Engineer: The target is a secretin/TonB short N-terminal domain-containing protein from Acetobacteraceae, possibly just one domain of it, and the binder is a nanobody.

Target sequence: MAFKLRLPAFIVALALPMTACSTPSCLDKYYTWDYGRMPLDQAVQKVSERSNCPIQIDPSLTQDKTSHGIHLNRQPYQAMRHMLWGTGLKVSRTDTGLKIVARHPGEAAEAPPAASNPDN

Starting nanobody: QVQLQESGGGLVQAGGSLRLSCAASGRPIILLTTGWFRQAPGKEREFVAAITVGGEPKYDADSVKGRFAISRDNAKNTVYLQMNSLKPEDTAVYYCAATNLDYDKFPASYFPYWGQGTQVTVSS

Structure prediction before any mutation:
């Protein structure tokens, strides 16, 4: 007979938000990137400025480094990854944008840029 | 193509207060780390305060000692520096600066965008 407490169950089920890994929308858009080699700090600033994605980086990691040139239509993550090729740095997605860190010794290198990669 | 315009500088008596404003255009300030540097005559430009992309205030503890407060108004795309208990050694040109980078260190070389500067003079 004690079934009066059943109504609140519907309300409780409605209140649970999904905790999902969010991908920031600034990473979704494709851009045509047309840059030659440049100081790496400038390349990082240009990717963030154009995409409106914040980029987390210790800027000292860019000292004396030059970006790989890019002449491709890509999303910001792929463009940044392309420009970092050969620099000893890697990029990952975060819930706010991008993060760039140094590779550890022995960490697998990125695949060559799309222009030298037949899969692209 | 971020442009920064400062206002609110001027002459004030020691112990007084000023509020500096930095209006940004070309990019929402929630995508920028925006802050203040100052340069007194004959001295190097030094960091004062910044507000990060996430909205977290950061201060140079030695120079401000809890006297300054940085804030932002996202609707006005403007960053503010409230300066209280001003001392003659706070006399400087104050520059607004911004960067697309999100980090917890603020050397001037990390900032590609700068305002023109506003003079703050604190008389004894």
């Amino acid at each position: 007979m004690a079934f009066k407490l059943r109504l609140p169950a519907f309300i409780v089920a409605l209140a649970l938000p999904m905790t999902a890994c969010s991908t920031p929308s600034c990473l979704d858009k494709y851009y045509t990137w047309d840059y030659g080699r440049m100081p790496l700090d400038q390349a990082v600033q240009k990717v963030s400025e154009r995409s409106n994605c914040p980029i987390q980086i210790d800027p000292s990691l860019t000292q004396d480094k030059t970006s790989h040139g890019i002449h491709l239509n890509r999303q910001p993550y792929q463009a940044m990854r392309h420009m970092l090729w050969g620099t000893g740095l890697k990029v990952s997605r975060t819930d706010t944008g991008l993060k760039i860190v140094a590779r550890h010794p022995g960490e697998a290198a990125e695949a060559p840029p799309a222009a030298s990669n037949p899969d692209n | 193509q971020v442009q920064l315009q400062e206002s609110g500088g001027g002459l004030v008596q020691a112990g007084g207060s000023l509020r500096l404003s930095c209006a940004a255009s070309g990019r929402p300030i929630i995508l920028l780390t925006t802050g203040w540097f100052r340069q007194a005559p004959g001295k190097e430009r030094e960091f004062v305060a910044a507000i990060t992309v996430g909205g977290e205030p950061k201060y140079d503890a030695d120079s401000v000692k809890g006297r300054f407060a940085i804030s932002r108004d996202n609707a006005k795309n403007t960053v503010y520096l409230q300066m209280n208990s001003l001392k003659p050694e706070d006399t400087a040109v104050y520059y607004c600066a911004a960067t697309n980078l999100d980090y917890d260190k603020f050397p001037a070389s990390y900032f590609p965008y700068w305002g023109q500067g506003t003079q703050v003079t604190v008389s004894s």

Where does it sit?

Analyst: On a target loop running from N52 to D58, flanked by helical residues including Q45, S48, E49 and P59. Numbering is sequential along each chain, with no antibody scheme. The binder's CDR3, its third binding loop, makes most contacts, with help from CDR1, CDR2 and the N-terminus. All structures here, and all judgments of whether binding rises or falls, are computed rather than measured.

Engineer: Does T99V+D102S, in the binder's CDR3, leave binding intact?

Analyst: No, it is predicted to impair binding. T99 hydrogen-bonds to the target's Q45, which valine's side chain cannot do, while D102 pairs backbones with the target's I55 and rests against Q56. The variant has no reliable placement, and either substitution could be responsible.

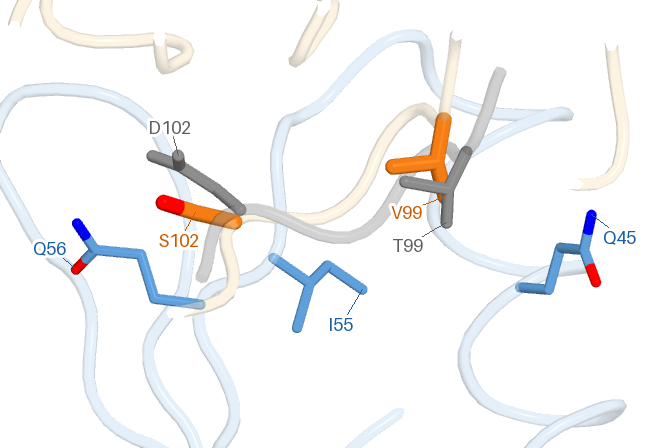
T99V+D102S near target Q45, I55 and Q56, with old side chains gray, new ones orange and target residues blue. Each close-up shows one of several predicted models, with close polar atoms joined by dashes; the text goes by what most predictions agree on, which may be fewer bonds.

Engineer: Does R27L+P112K improve the fit?

Analyst: No, modelled binding worsens. R27, in CDR1, hydrogen-bonds to the target's N52 and the backbone of S48 and E49, and P112, in CDR3, lies against Q45. No dependable complex emerges. Losing arginine's hydrogen bonds or proline's rigidity might explain it.

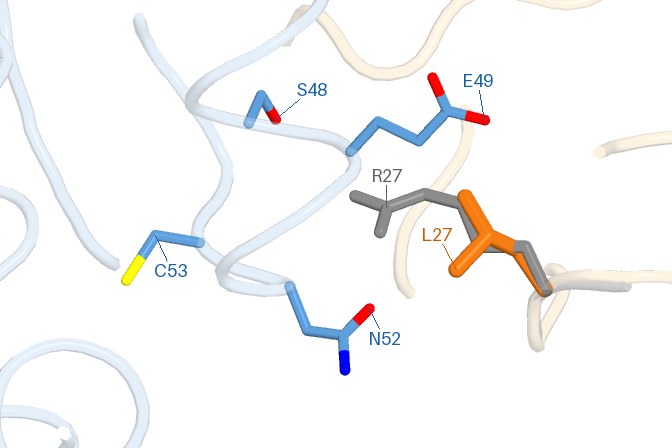
R27L, overlaid on the earlier pose, near target S48, E49 and N52.

Engineer: What happens to affinity with L101Q+D102H in CDR3?

Analyst: Predicted affinity falls. L101 nestles among the target's V44, Q45, I57 and P59, a largely nonpolar patch that probably suits glutamine poorly. Histidine also alters the position paired with I55, so the cause is unsettled, as is the variant's orientation.

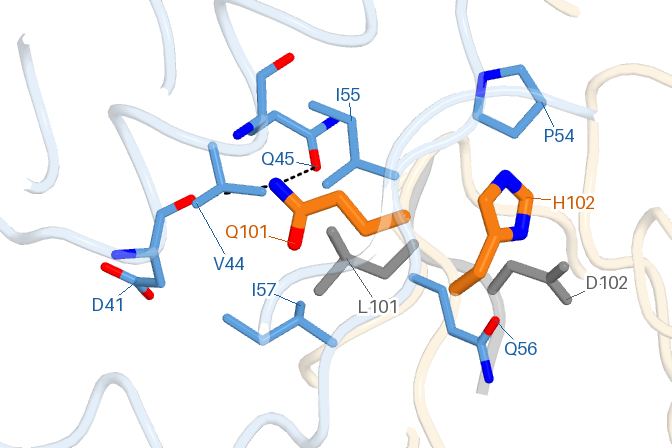
L101Q+D102H near target V44, Q45, I55 and Q56.

Engineer: Is N100Q+Y103L, also in CDR3, a gain or a loss?

Analyst: A predicted gain, and this becomes the best design so far. N100 hydrogen-bonds to the target's Q45, whereas the longer Q100 bonds to the backbone of S48. L103 keeps tyrosine's contact with P59 but gives up I57 and D58. The binder's D102 adds a backbone bond to I57, and its R27 shifts from E49 toward N52. Closer backbone pairing may be the benefit, though neither substitution is isolated.

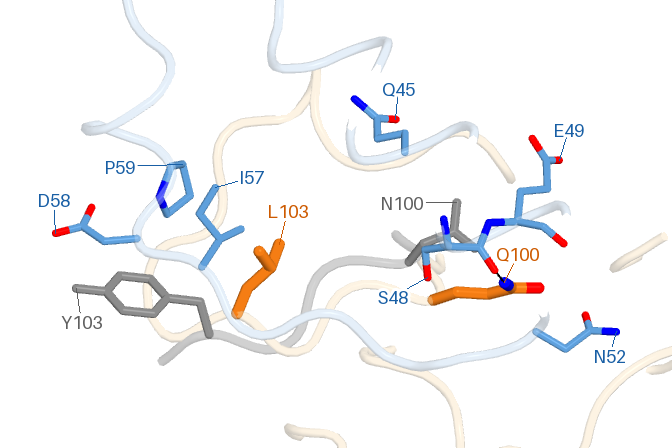
N100Q+Y103L near target Q45, S48, D58 and P59.

Engineer: Building on that, does binding get worse or better with P112S+Y113W?

Analyst: Worse, the prediction says. These CDR3 residues only graze the target's Q45 and E49. Afterward, S112 hydrogen-bonds to E49 and W113 leans on it. The added contacts do not explain the decline.

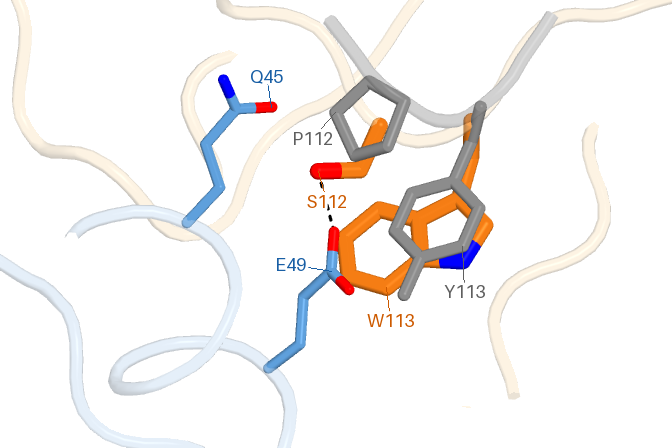
P112S+Y113W near target Q45 and E49.

Engineer: Say what L103I does to the interaction.

Analyst: It loosens the modelled interaction. Isoleucine keeps leucine's contact with the target's P59 and adds I57, and the binder's D104 no longer sits near the like-charged D58. Both look helpful, so the cause may lie elsewhere, perhaps in isoleucine's branching next to the backbone.

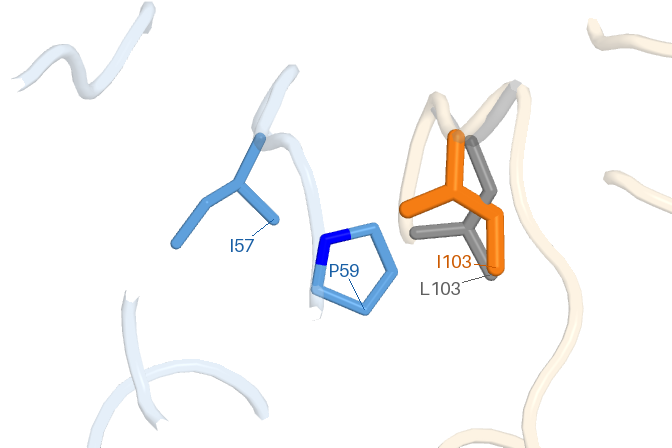
L103I near target I57 and P59.

Engineer: Does D102I leave binding intact?

Analyst: Yes, and predicted binding improves, so it carries forward. Isoleucine preserves the backbone bonds to the target's I55 and I57 and the contact with Q56, and also covers P54. The binder's P112 gains E49 as L101 leaves Q45. A nonpolar, strand-favoring residue plausibly suits this paired stretch better than aspartate.

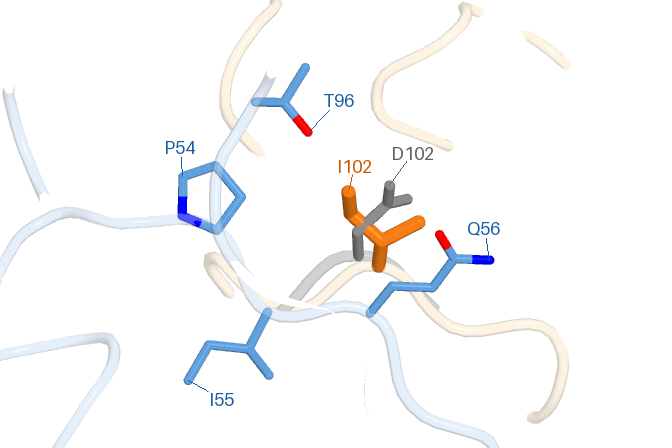
D102I near target P54, I55 and Q56.

Engineer: Does L103V+K105S, in CDR3, improve the fit?

Analyst: No, computed binding worsens. Valine still meets the target's P59, with small shifts at the binder's L101 and I102. But K105 forms a salt bridge with D58 and lies along P59, and serine scarcely reaches either. The lost charge pair is a likely cost, though valine may contribute.

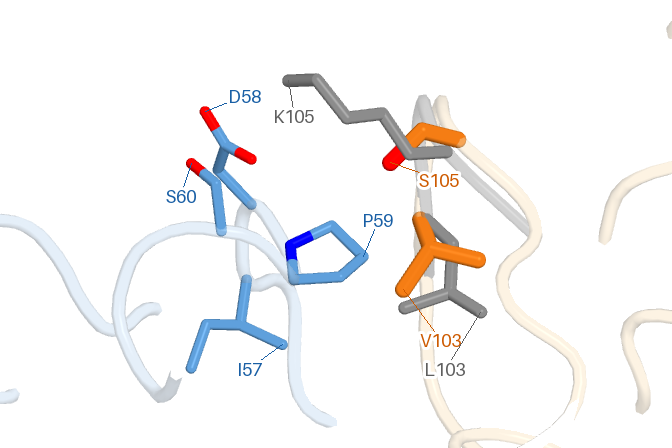
L103V+K105S near target D58 and P59.

Engineer: What happens to affinity with L101Y+K105R?

Analyst: Predicted affinity falls sharply, and no credible complex forms. L101 now rests on the target's I55, where a tyrosine ring may be too bulky. Arginine retains the charge that pairs with D58, but this variant cannot separate the two effects.

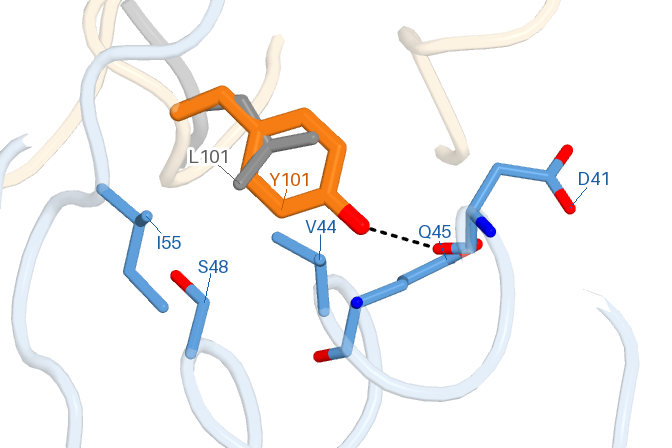
L101Y near target V44, Q45 and I55.

Engineer: Is I102T a gain or a loss?

Analyst: A large predicted loss, with no trustworthy placement. I102 covers the target's P54 and Q56 while pairing backbones with I55 and I57. Threonine also favors strands but is smaller and polar, suggesting that isoleucine's nonpolar bulk matters.

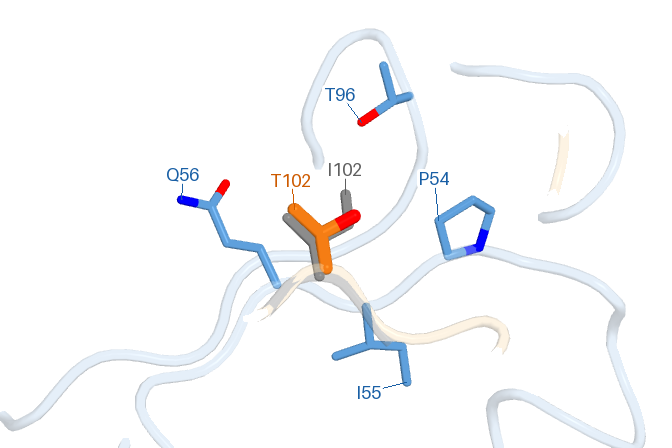
I102T near target P54, I55 and Q56.

Engineer: Does binding get worse or better with L101W?

Analyst: Much worse, as modelled. Leucine fits against the target's I55, while tryptophan leaves the binder without a convincing position. Together with the tyrosine variant, this suggests little room for large rings.

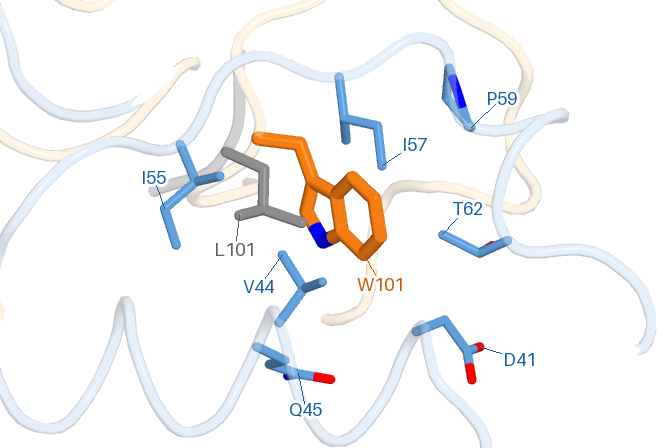
L101W near target V44, I55 and I57.

Engineer: Say what V53A, in CDR2, does to the interaction.

Analyst: It tightens the predicted interaction and is kept. V53 touches the target's P54 in the starting design, but by now neither valine nor alanine makes a lasting contact, so contacts cannot explain the gain.

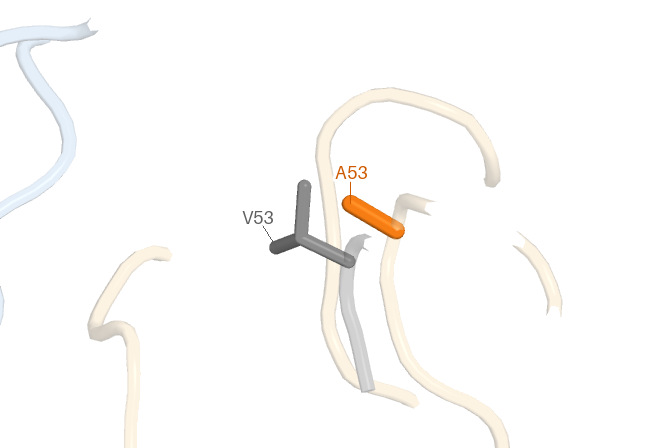
V53A, with no target residue close enough to draw.

Engineer: Does L31T+D104N leave binding intact?

Analyst: Yes, computed binding improves, and both substitutions stay. Position 31, in CDR1, has no consistent contact either way. In CDR3, D104 sits near the target's negative D58, whereas neutral N104 touches it and hydrogen-bonds to it. The binder's Q100 also reaches N52, and Y113 bonds to E49. Relieved repulsion is a plausible reason, though L31T may share the credit.

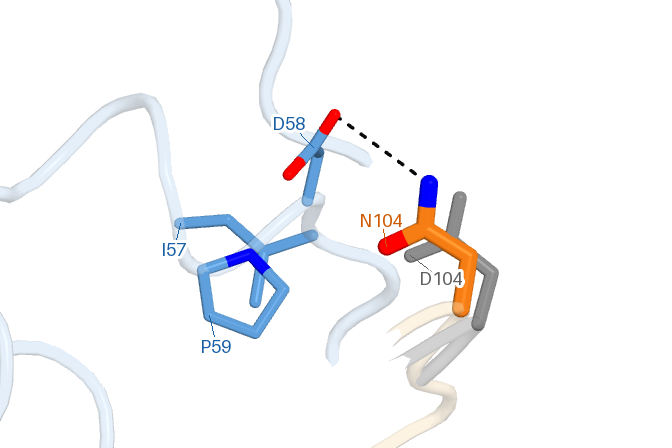
D104N near target I57, D58 and P59.

Engineer: Does L32Y, in CDR1, improve the fit?

Analyst: No, predicted binding worsens greatly, and the binder's placement becomes uncertain. L32 has no regular contact with the target, so the interface offers no explanation. The ring might disturb the binder's own loops.

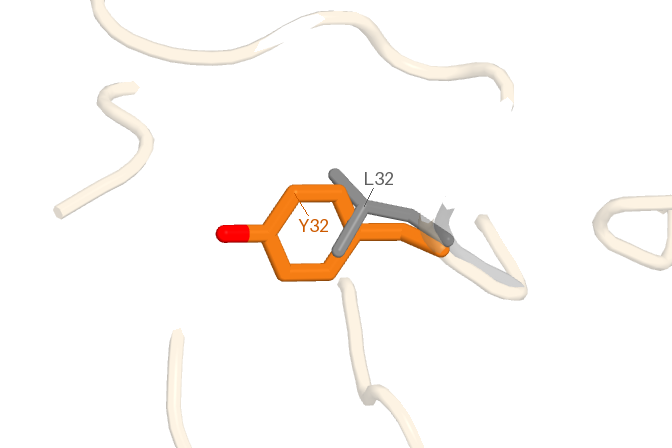
L32Y, overlaid on the earlier pose, with no target residue close enough to draw.

Engineer: What happens to affinity with Q100M+I102N?

Analyst: Modelled affinity drops steeply. Methionine touches the target's E49 and N52 but loses glutamine's hydrogen bonds to S48. N102 keeps the backbone pairing and Q56 but uncovers P54. The binder's L101 slips from I55 to V44, and the N104 and Y113 hydrogen bonds vanish. Either substitution could drive this.

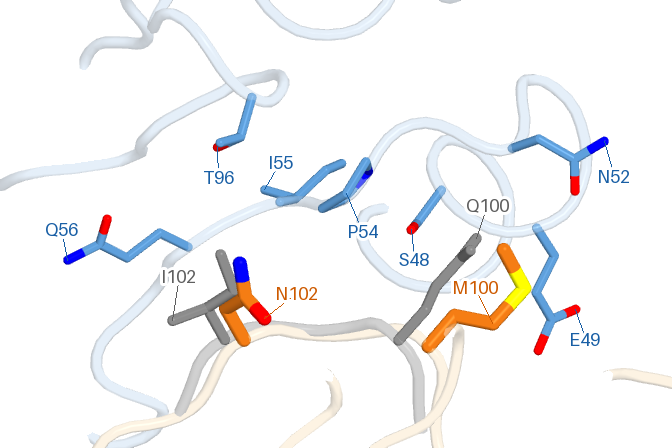
Q100M+I102N near target S48, N52, P54 and Q56.

Engineer: Is K105R+Y110F, in CDR3, a gain or a loss?

Analyst: A gain in the prediction, making this the best design so far. Arginine keeps the salt bridge to the target's D58 and the contact with P59. Phenylalanine stays against D41 and P59, trading tyrosine's hydrogen bond to T62 for packing, while the binder's R27 loses a bond to N52. Credit cannot be divided, but arginine's fit here points to tyrosine as the problem in L101Y+K105R.

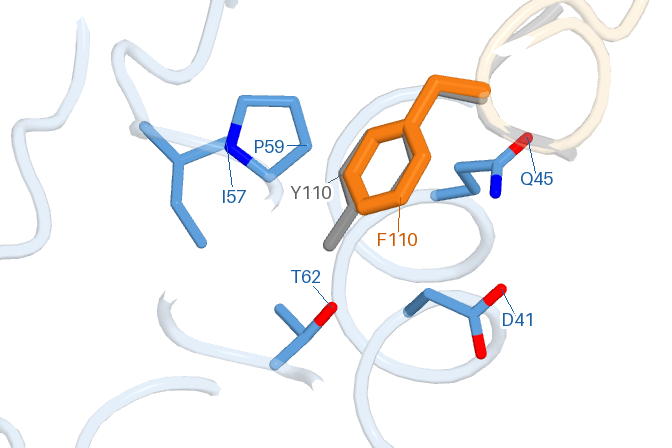
Y110F near target D41, P59 and T62.

Engineer: Does binding get worse or better with Q100N+F110N?

Analyst: Far worse, by prediction. N100 keeps the hydrogen bonds to the target's S48 but no longer reaches N52. N110 only brushes D41, Q45 and P59, and the binder's Y113 loses E49. Removing the ring probably costs packing, though the shorter side chain at 100 may matter too.

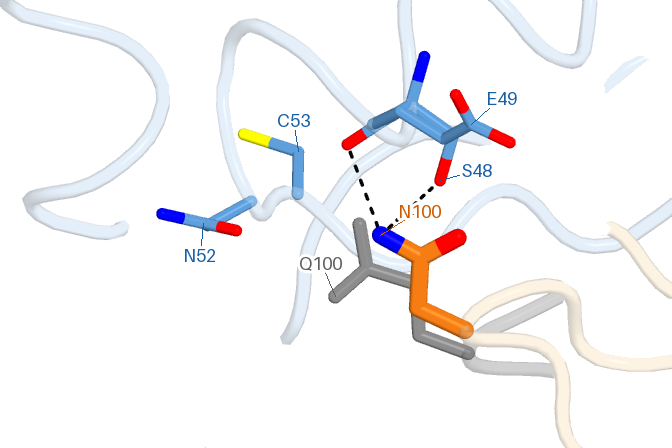
Q100N near target S48, E49 and N52.

Engineer: Say what Q100E does to the interaction.

Analyst: It greatly loosens the predicted interaction, leaving no reliable arrangement. Q100 hydrogen-bonds to the target's S48, including its backbone, and touches N52. Glutamate has a similar shape but cannot donate a side-chain hydrogen bond, and it brings negative charge near E49. Both probably hurt.

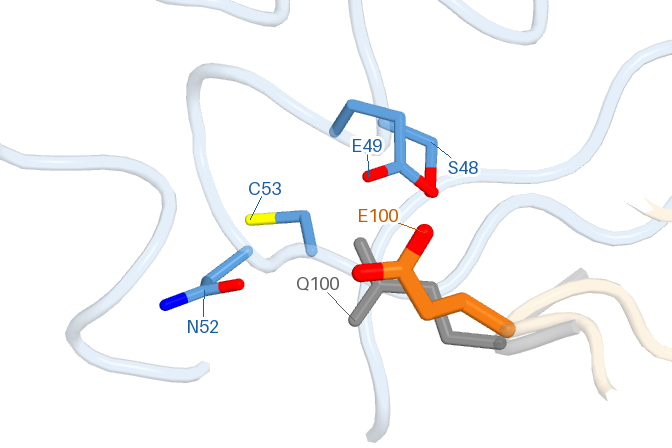
Q100E, overlaid on the earlier pose, near target S48, E49 and N52.

Engineer: Which design is best overall?

Analyst: The one carrying L31T+V53A+N100Q+D102I+Y103L+D104N+K105R+Y110F. Its interface is confidently modelled, and its predicted binding is far better than the starting design's.

Final nanobody: QVQLQESGGGLVQAGGSLRLSCAASGRPIITLTTGWFRQAPGKEREFVAAITAGGEPKYDADSVKGRFAISRDNAKNTVYLQMNSLKPEDTAVYYCAATQLILNRFPASFFPYWGQGTQVTVSS

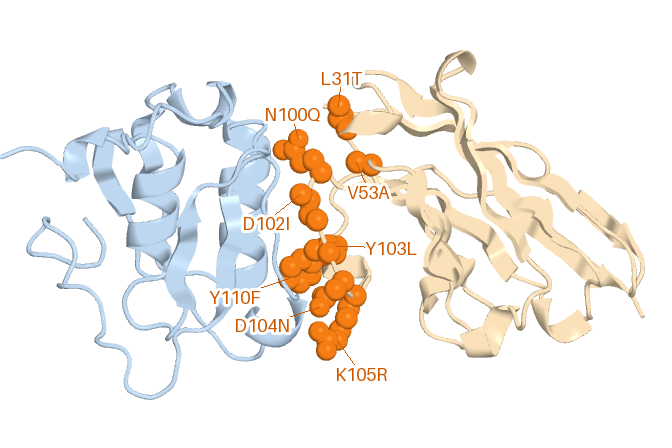
The final complex, with the target pale blue, the binder pale orange and side chains that differ from the start as orange spheres.

Engineer: What does this target want from a binder?

Analyst: The predictions favor an interface carried by CDR3. At its center, the binder's I102 pairs backbones with the target's I55 and I57 while its nonpolar side chain covers P54. On either side, leucine suits binder position 101, against I55, and 103, against P59.

Around that core, they favor a neutral hydrogen-bond donor, glutamine, at binder position 100 for the target's S48, and a neutral amide at 104 with a positive residue at 105 for D58. An aromatic ring at 110 covers D41, P59 and T62. The binder's P107 adds contact with P59, its S109 backbone bonds to Q45, and Y113 bonds to E49. Several of these preferences rest on paired substitutions and are less certain.

The predictions disfavor negative charge near the target's E49 or D58, large rings at binder positions 101 and 32, small polar residues at 102 or 110, and branching next to the backbone at 103.